# Mutating a minibinder against a Rhizobium 2'-5' RNA ligase family protein

The target was a 2'-5' RNA ligase family protein from Rhizobium.

Target sequence: MRALNYPPHITLAVYQEIAVDRMAEAAERVFRIHPAVTLSFSEISYFENEFLVLWARPNDDELLIRLHAALHQEVDPFHCREHYRPGNWVPHCTIATKIPKAKSQPAINWANRNRVQLSVPFDAADCVRFPPVQVLSEVRLASR

Starting minibinder: SFFVRIPIDLDVDPEIVEENREEAAREQLEEMKAMEAMLENPGAGGKGGSELVELTSDDPHENFQQLKASFEAYLASQ

A model of the two together, with the target as the first chain:
């Protein structure tokens, strides 16, 4: 009934070289009592190089940035891939990946022409190990 | 390695949710490659345009799927 793709989400961090139990404990401490994060979106943007990723930019990300910081207080940013560390992280909600290189310019034209009006209640959190892909935990975020 | 994410919680069959989460994690690896390339050779992120994509549902998940479908239909026509 629902779409086959994973629901809209924000990736807060990508950690490596940390024990599974420690990662699970940190995620539990951050998310068990954290309220859902509702974000609105209007701007469509992209990451461009060899690969193009199309994404929606959250309009007001203050709450999201505080959640990101809280997570990095539990797991040292040294364990986090550079793009997700404080100061480098670009909060985004991915619309499309796997865009053929030949179609990069049409995709950029579309992103530059269009906008959305969308509010999304991010009301869950998960931690996914890879490789191979394995969901370690998921929790529902607290109601307000 | 571990992704730490905040999605919408889908109130659906747990098996379907699990399969969708694993698929999204694989797609996210592609996104991560693009981000890493951006730091070395930054591409310009655009500002949003003026044309509003039509979204017709009061379900945020359905509206996000409509957004994806709108883009995919456009791209296929190119």
């Amino acid at each position: 009934m629902r779409a086959l793709n994973y629901p809209p989400h924000i990736t807060l961090a990508v950690y490596q070289e940390i024990a599974v139990d420690r990662m699970a404990e940190a995620a539990e401490r951050v998310f068990r009592i954290h309220p859902a994060v509702t974000l609105s979106f209007s701007e469509i943007s992209y990451f461009e190089n060899e690969f193009l990723v199309l994404w929606a930019r959250p309009n007001d990300d203050e709450l999201l940035i505080r959640l990101h910081a809280a997570l990095h207080q539990e797991v040292d940013p040294f364990h986090c891939r550079e793009h997700y560390r404080p100061g480098n992280w670009v909060p985004h909600c991915t619309i499309a990946t796997k865009i053929p290189k030949a179609k990069s310019q049409p995709a950029i034209n579309w992103a530059n022409r269009n906008r959305v009006q969308l509010s999304v209640p991010f009301d869950a959190a998960d931690c996914v190990r890879f490789p191979p892909v394995q969901v370690l935990s998921e929790v529902r975020l607290a109601s307000r | 390695s571990f992704f730490v994410r905040i999605p919408i919680d889908l109130d659906v069959d747990p098996e379907i949710v699990e399969e969708n989460r694993e698929e999204a994690a694989r797609e996210q690896l592609e996104e991560m490659k693009a981000m890493e390339a951006m730091l070395e050779n930054p591409g310009a992120g655009g500002k949003g345009g003026s044309e509003l994509v039509e979204l017709t549902s009061d379900d945020p998940h359905e509206n996000f799927q409509q957004l994806k479908a709108s883009f995919e239909a456009y791209l296929a026509s190119q």

All structures and binding outcomes described here were computed, and none was measured.

## 1. R5T

The binder bearing R5T was predicted to perform like the starting design. In the binder's N-terminal strand, R5 had touched target Y6 and T11 and formed a salt bridge with D126. Threonine gave up the bridge and the Y6 contact but still reached T11 and kept the backbone hydrogen bond to D126. Backbone pairing may therefore have mattered more here than charge.

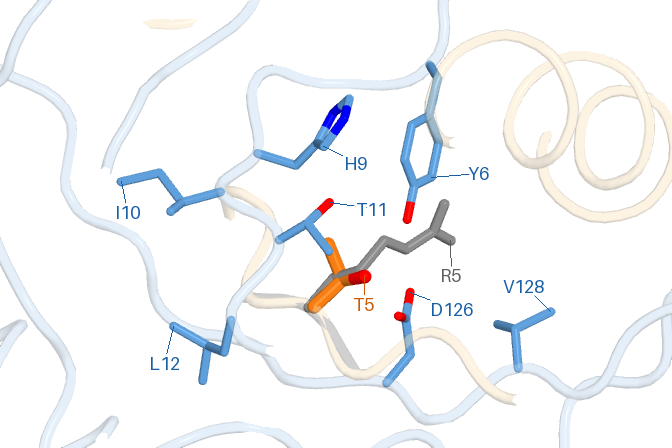
R5T near target Y6, T11 and D126, with the old side chain in gray, the new one in orange and target residues in blue. Here and below, any dashes link polar atoms that lie close in one sampled model; a bond that most other predictions lack is treated as absent in the text.

## 2. S1L

According to the prediction, S1L made the binder no better or worse at holding the target. At the tip of the strand, both residues formed a backbone hydrogen bond with target F130. Serine also lay against F130, whereas leucine reached V14, an apparently even exchange.

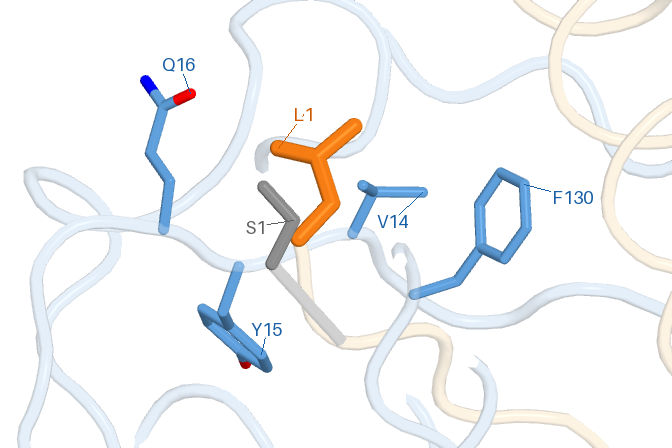
S1L beside target V14 and F130.

## 3. A37R

In summary, the computed effect of A37R was neutral. Alanine, at the end of the binder's first helix, had rested against target N49. Arginine only grazed N49 and E50, forming no salt bridge with the nearby glutamate to make use of its charge.

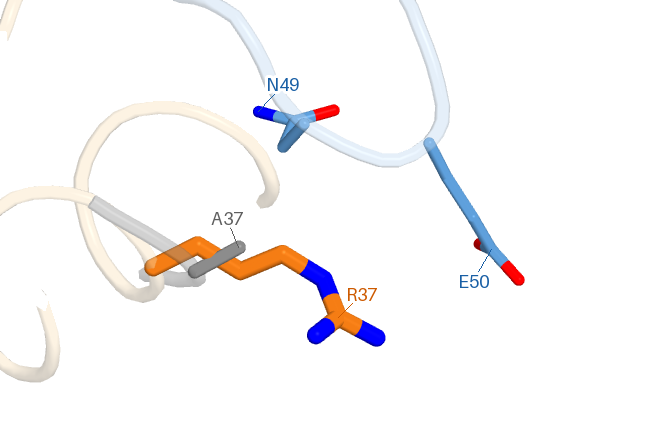
A37R near target N49 and E50.

## 4. Y74F

The binder bearing Y74F was expected to match the best design so far, still the starting sequence. In the second helix, Y74 had lain against target P106 and W110 and hydrogen-bonded to the P106 backbone. Phenylalanine kept the ring contacts without that bond, suggesting that the hydroxyl was dispensable.

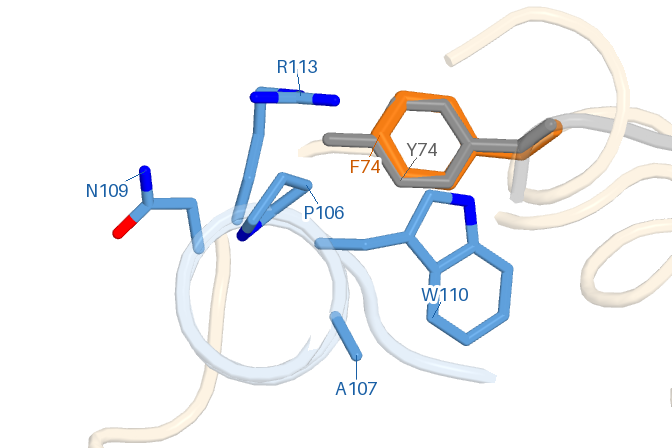
Y74F against target P106 and W110.

## 5. A24T

The prediction for A24T showed neither a tighter nor a looser hold on the target. In the first helix, threonine retained alanine's contact with target Y6 and added V133. The binder also settled differently: its strand lost backbone bonds to target F130 and Y15, and its F2 moved to target P8, V120 and F122. This rearrangement obscured the threonine's own contribution.

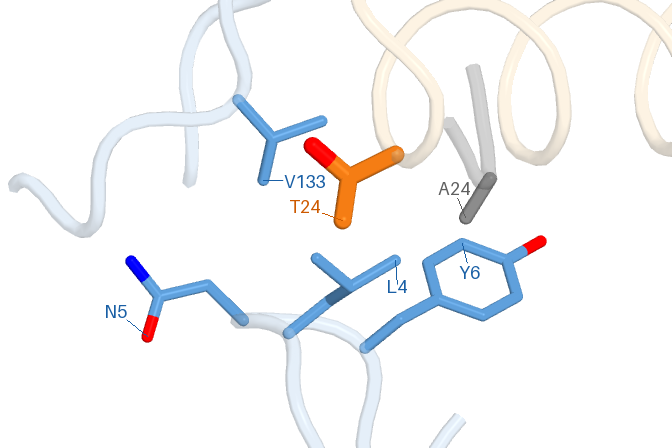
A24T near target Y6 and V133, with the old binder superimposed on the new pose.

## 6. G49V

G49V amounted to a neutral change in the model. This glycine, in the loop between the binder's helices, had skimmed target residues N112 to R115, and valine likewise only brushed N112 and R113. Neighboring binder S50 exchanged its backbone bond with target R113 for contacts with R113 and N114, so the loop seemed able to adjust.

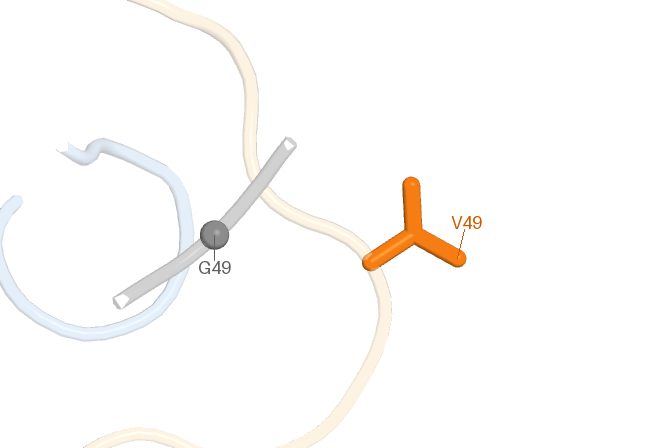
G49V, with the old binder superimposed on the new pose and no target residue close enough to draw.

## 7. R21N/L29M/A37Q

The candidate bearing R21N/L29M/A37Q was predicted to equal the best design so far. All three mutations lay in the first helix. Asparagine lost arginine's salt bridges to target D126 and E138 and touched V133 in place of Y6 and V135. Methionine gave up leucine's contact with target F130, while glutamine added hydrogen bonds involving target N49 and E50. Gains may have offset losses, but the effects could not be separated.

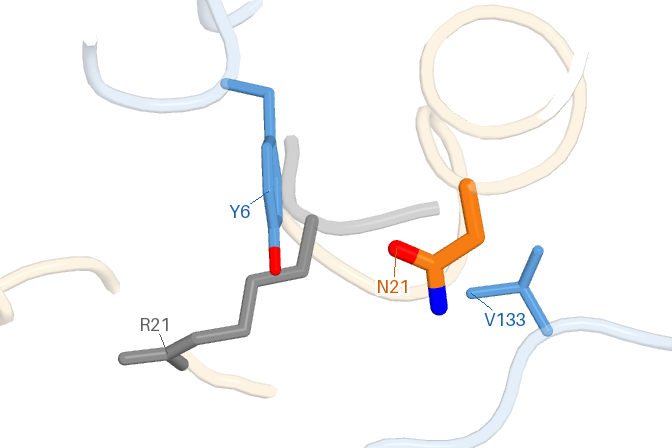
R21N near target Y6 and V133, with the old binder superimposed on the new pose.

## 8. F2M

According to the prediction, F2M left the binder's hold on the target unchanged. In the strand, F2 had paired with the backbone of target Y15 and lain against a largely hydrophobic patch including I18, V20, M23 and L136. Methionine made no lasting contact with the target. The contacts did not explain why so extensive a loss carried no penalty.

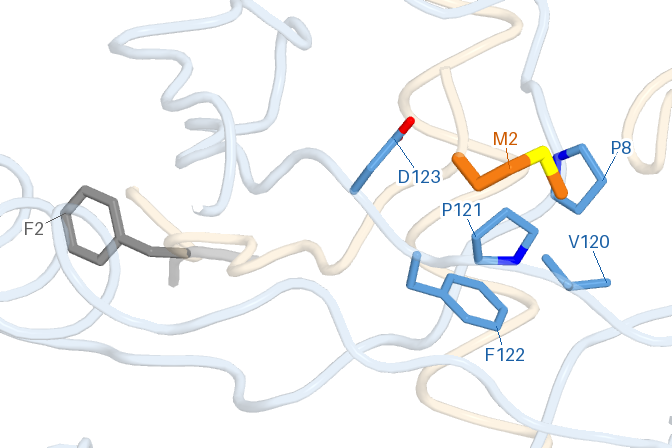
F2M near target P8, V120 and F122, with the old binder superimposed on the new pose.

## 9. L67A

The computed result for L67A was a neutral one. Binder L67, in the second helix, had rested on target I95 and V116, which the shorter alanine scarcely reached. Binder L55 gained a contact with target V116 and binder F64 with V120, so neighboring hydrophobic side chains may have compensated.

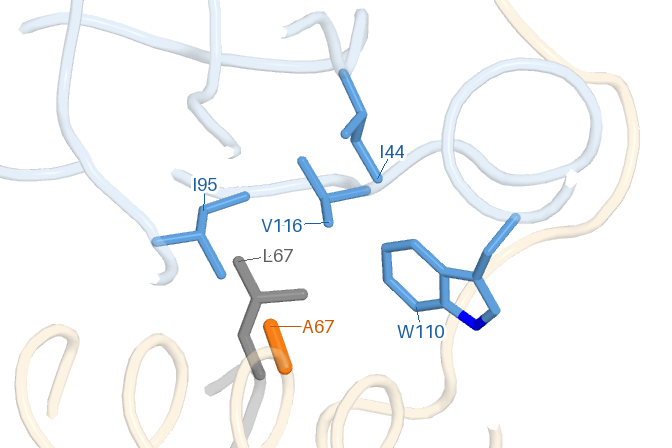
Binder L67A near target I95, W110 and V116.

## 10. V4I/G45Y/L75W

The binder bearing V4I/G45Y/L75W was modelled as level with the best design so far. In the strand, isoleucine kept valine's contacts and added target A13 and C127. In the loop, tyrosine reached target F47 and W55, where glycine had hardly engaged the surface. In the second helix, tryptophan added target I99 and P106 but lost leucine's hydrogen bond to K103. Binder I6 and P7 also lost contacts, perhaps cancelling any benefit of the added bulk.

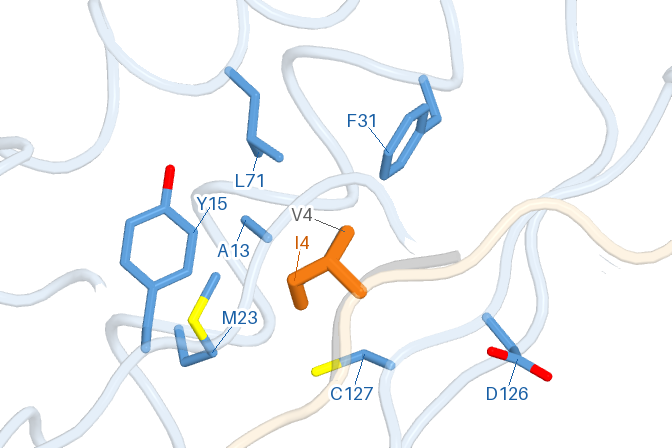
V4I among target A13, Y15, M23, F31, L71 and C127.

## 11. M32E/N41L/L55M

By the prediction, M32E/N41L/L55M made the binder neither better nor worse at holding the target. In the first helix, glutamate traded methionine's contact with target V14 for H83, Y84 and a salt bridge with R81. In the loop, N41 had only skirted target E48 and leucine found no stable partner, while M55 added target V116 to the existing L118 contact. The new charge pair may simply have replaced the hydrophobic contact it displaced.

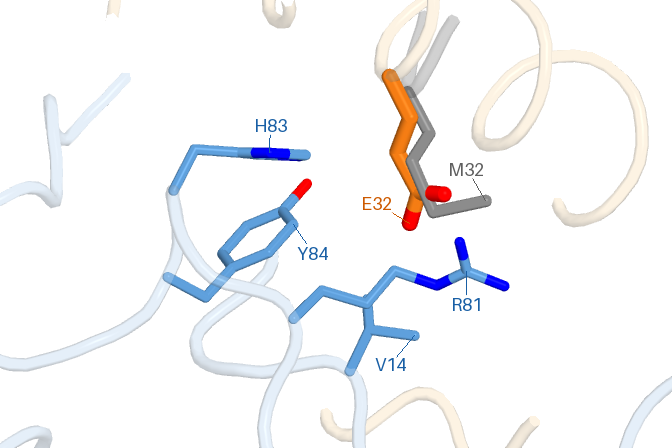
M32E near target V14, R81, H83 and Y84.

## 12. I6F

Overall, I6F was computed to be neutral. Binder I6 pointed from the strand into a hydrophobic pocket including target I10, L12, V37, L67 and F122. Phenylalanine kept these contacts and the backbone bond to I10, exchanging F31 and A125 for L64 and L141. The pocket appeared to accept either an aliphatic or an aromatic side chain.

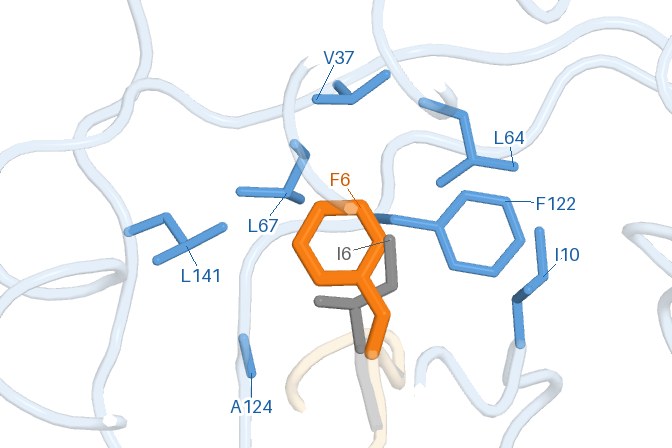
I6F among target I10, V37, L64, L67, F122 and L141.

## 13. P7D/H61Y/Y74F

The candidate bearing P7D/H61Y/Y74F was predicted to perform on a par with the best design so far. Binder P7 had paired with the backbone of target D123 and A124, but aspartate paired with A13 and Y15, indicating that the strand had slipped in a new pose. In the second helix, Y61 kept histidine's contact with target P8 but not P7, and F74 again lacked the bond to P106. Similar outcomes could evidently conceal different arrangements.

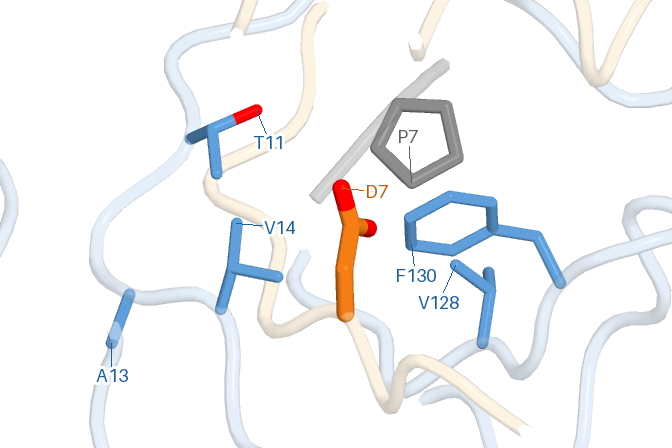
P7D near target A13, V14, V128 and F130, with the old binder superimposed on the new pose.

## 14. A34T

According to the prediction, the binder held the target equally well with A34T. Alanine and threonine at this first-helix position both touched target V53, and the added hydroxyl found no hydrogen-bond partner on the target. The loss of a salt bridge between binder D9 and target R140 had no evident net cost.

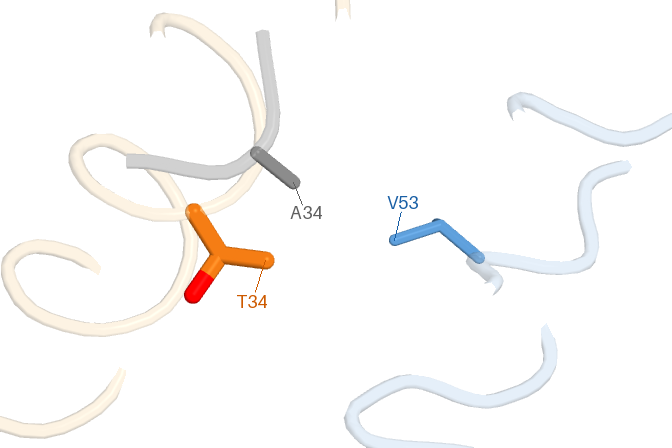
A34T beside target V53, with the old binder superimposed on the new pose.

## 15. S1L/L10K/E72L

In summary, S1L/L10K/E72L was a predicted improvement, and it became the best design so far. L1 again reached target V14. In the loop after the strand, K10 replaced leucine's contact with target P7 by a backbone-mediated hydrogen bond to D123. In the second helix, E72 had lacked a consistent partner, whereas leucine lay against target M1, R2 and A3. Binder I16 and V17 also gained contacts with target N5 and Y6.

Closer engagement of the target's N-terminal segment was a plausible cause. Since S1L alone had been neutral, the gain probably involved L10K, E72L or the combination, but neither was tested singly.

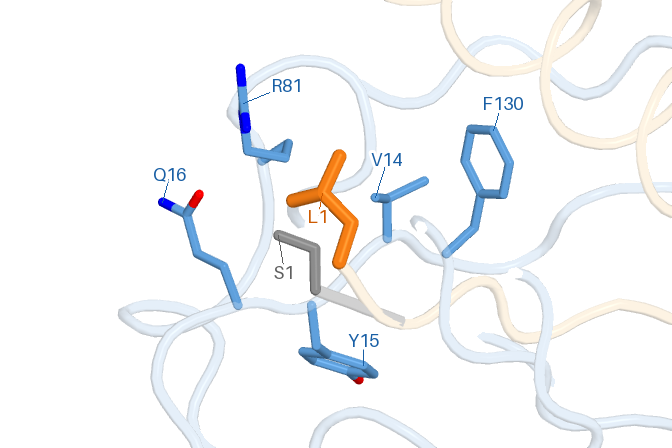
S1L near target V14, R81 and F130.

## 16. F64Y

The binder bearing F64Y was predicted to outperform the best design so far, and the mutation was carried forward alongside S1L/L10K/E72L. In the second helix, F64 had touched target P8, C93, T94, I95 and L118. Tyrosine kept P8 and C93, gave up I95 and L118, added P7 and hydrogen-bonded to the T94 backbone. Its hydroxyl probably supplied a polar anchor while the ring remained against nonpolar surface.

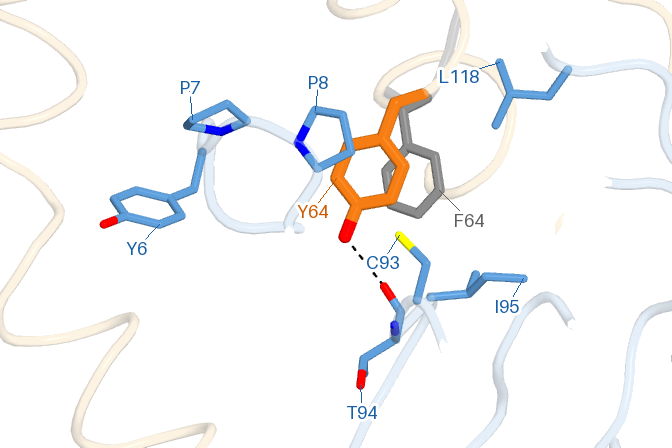
F64Y among target P7, P8, C93, T94, I95 and L118.

## 17. R5T/P7A/K47R

According to the prediction, R5T/P7A/K47R made the binder worse at holding the target, and the mutations were not kept. In the strand, T5 lost arginine's salt bridge to target D126 and hydrogen bond to Y6. A7 retained proline's backbone pairing but no longer lay against target A124 and A125. In the loop, R47 lost lysine's hydrogen bond to target N112, and binder K10 also released target D123.

These losses may have added up. R5T alone had been neutral in the starting design, and no single mutation could be blamed.

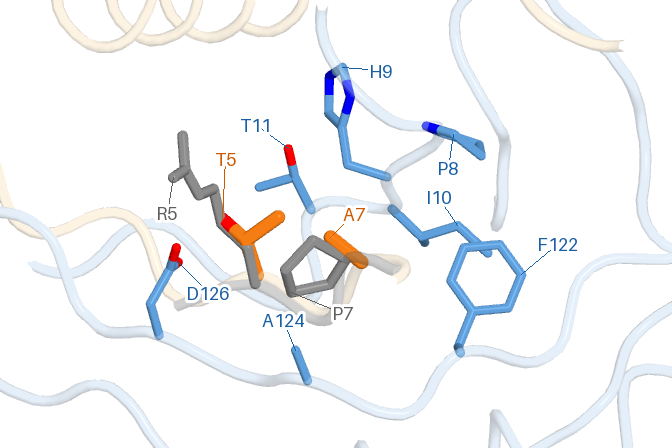
R5T/P7A near target H9, T11, A124 and D126.

## 18. V4I

Tested alone, V4I was a neutral change in the model and was not retained. Isoleucine preserved the strand's backbone bonds to target L12 and A13 and its contacts with Y15, F31 and L71, while adding A13, M23 and C127. The pocket seemed to have room for another methylene without rewarding it.

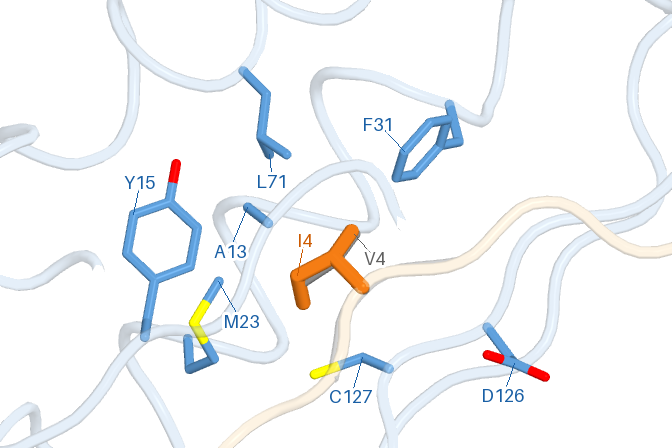
V4I among target A13, Y15, M23, F31, L71 and C127.

## The resulting design

The best design overall was candidate 16, carrying S1L/L10K/F64Y/E72L. It was predicted to bind far better than the starting design, with a confidently modelled interface.

Final sequence: LFFVRIPIDKDVDPEIVEENREEAAREQLEEMKAMEAMLENPGAGGKGGSELVELTSDDPHENYQQLKASFLAYLASQ

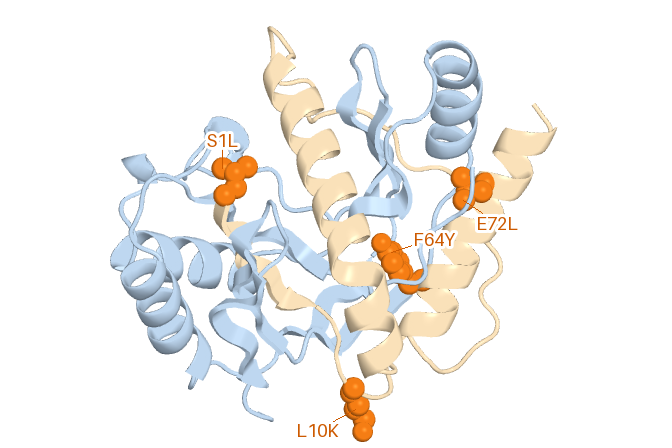
The final complex, with the target in pale blue, the binder in pale orange and side chains that differ from the start as orange spheres.

## What the target asks of a binder

The predictions favored a binder whose first eight residues paired through their backbone with two target segments, P8 to Y15 and D123 to F130. Hydrophobic side chains at binder positions 2, 4 and 6 occupied the adjoining pockets, although those tried in their place brought no gain.

In the binder's first helix, Q28 and E31 hydrogen-bonded to target T11, H92 and T94, M35 lay against F47 and H83, and E36 paired with R81. Binder residues 49 to 53 followed the backbone of target R113 to R115, and binder F71 sat among target L54, A96, I99, A107 and W110. Most of these positions were never varied, so their roles rested on the models alone.

The clearest predicted preference was for tyrosine at binder position 64, whose hydroxyl could reach the target T94 backbone, whereas the hydroxyl at position 74 appeared optional. Leucine at 72, covering the target's N-terminus, and lysine at 10 were favored as a group with leucine at 1.

The predictions argued against replacing binder R5, P7 and K47 together. They also gave no reason to add bulk to occupied pockets or charge without a partner, since more contact did not by itself improve predicted binding.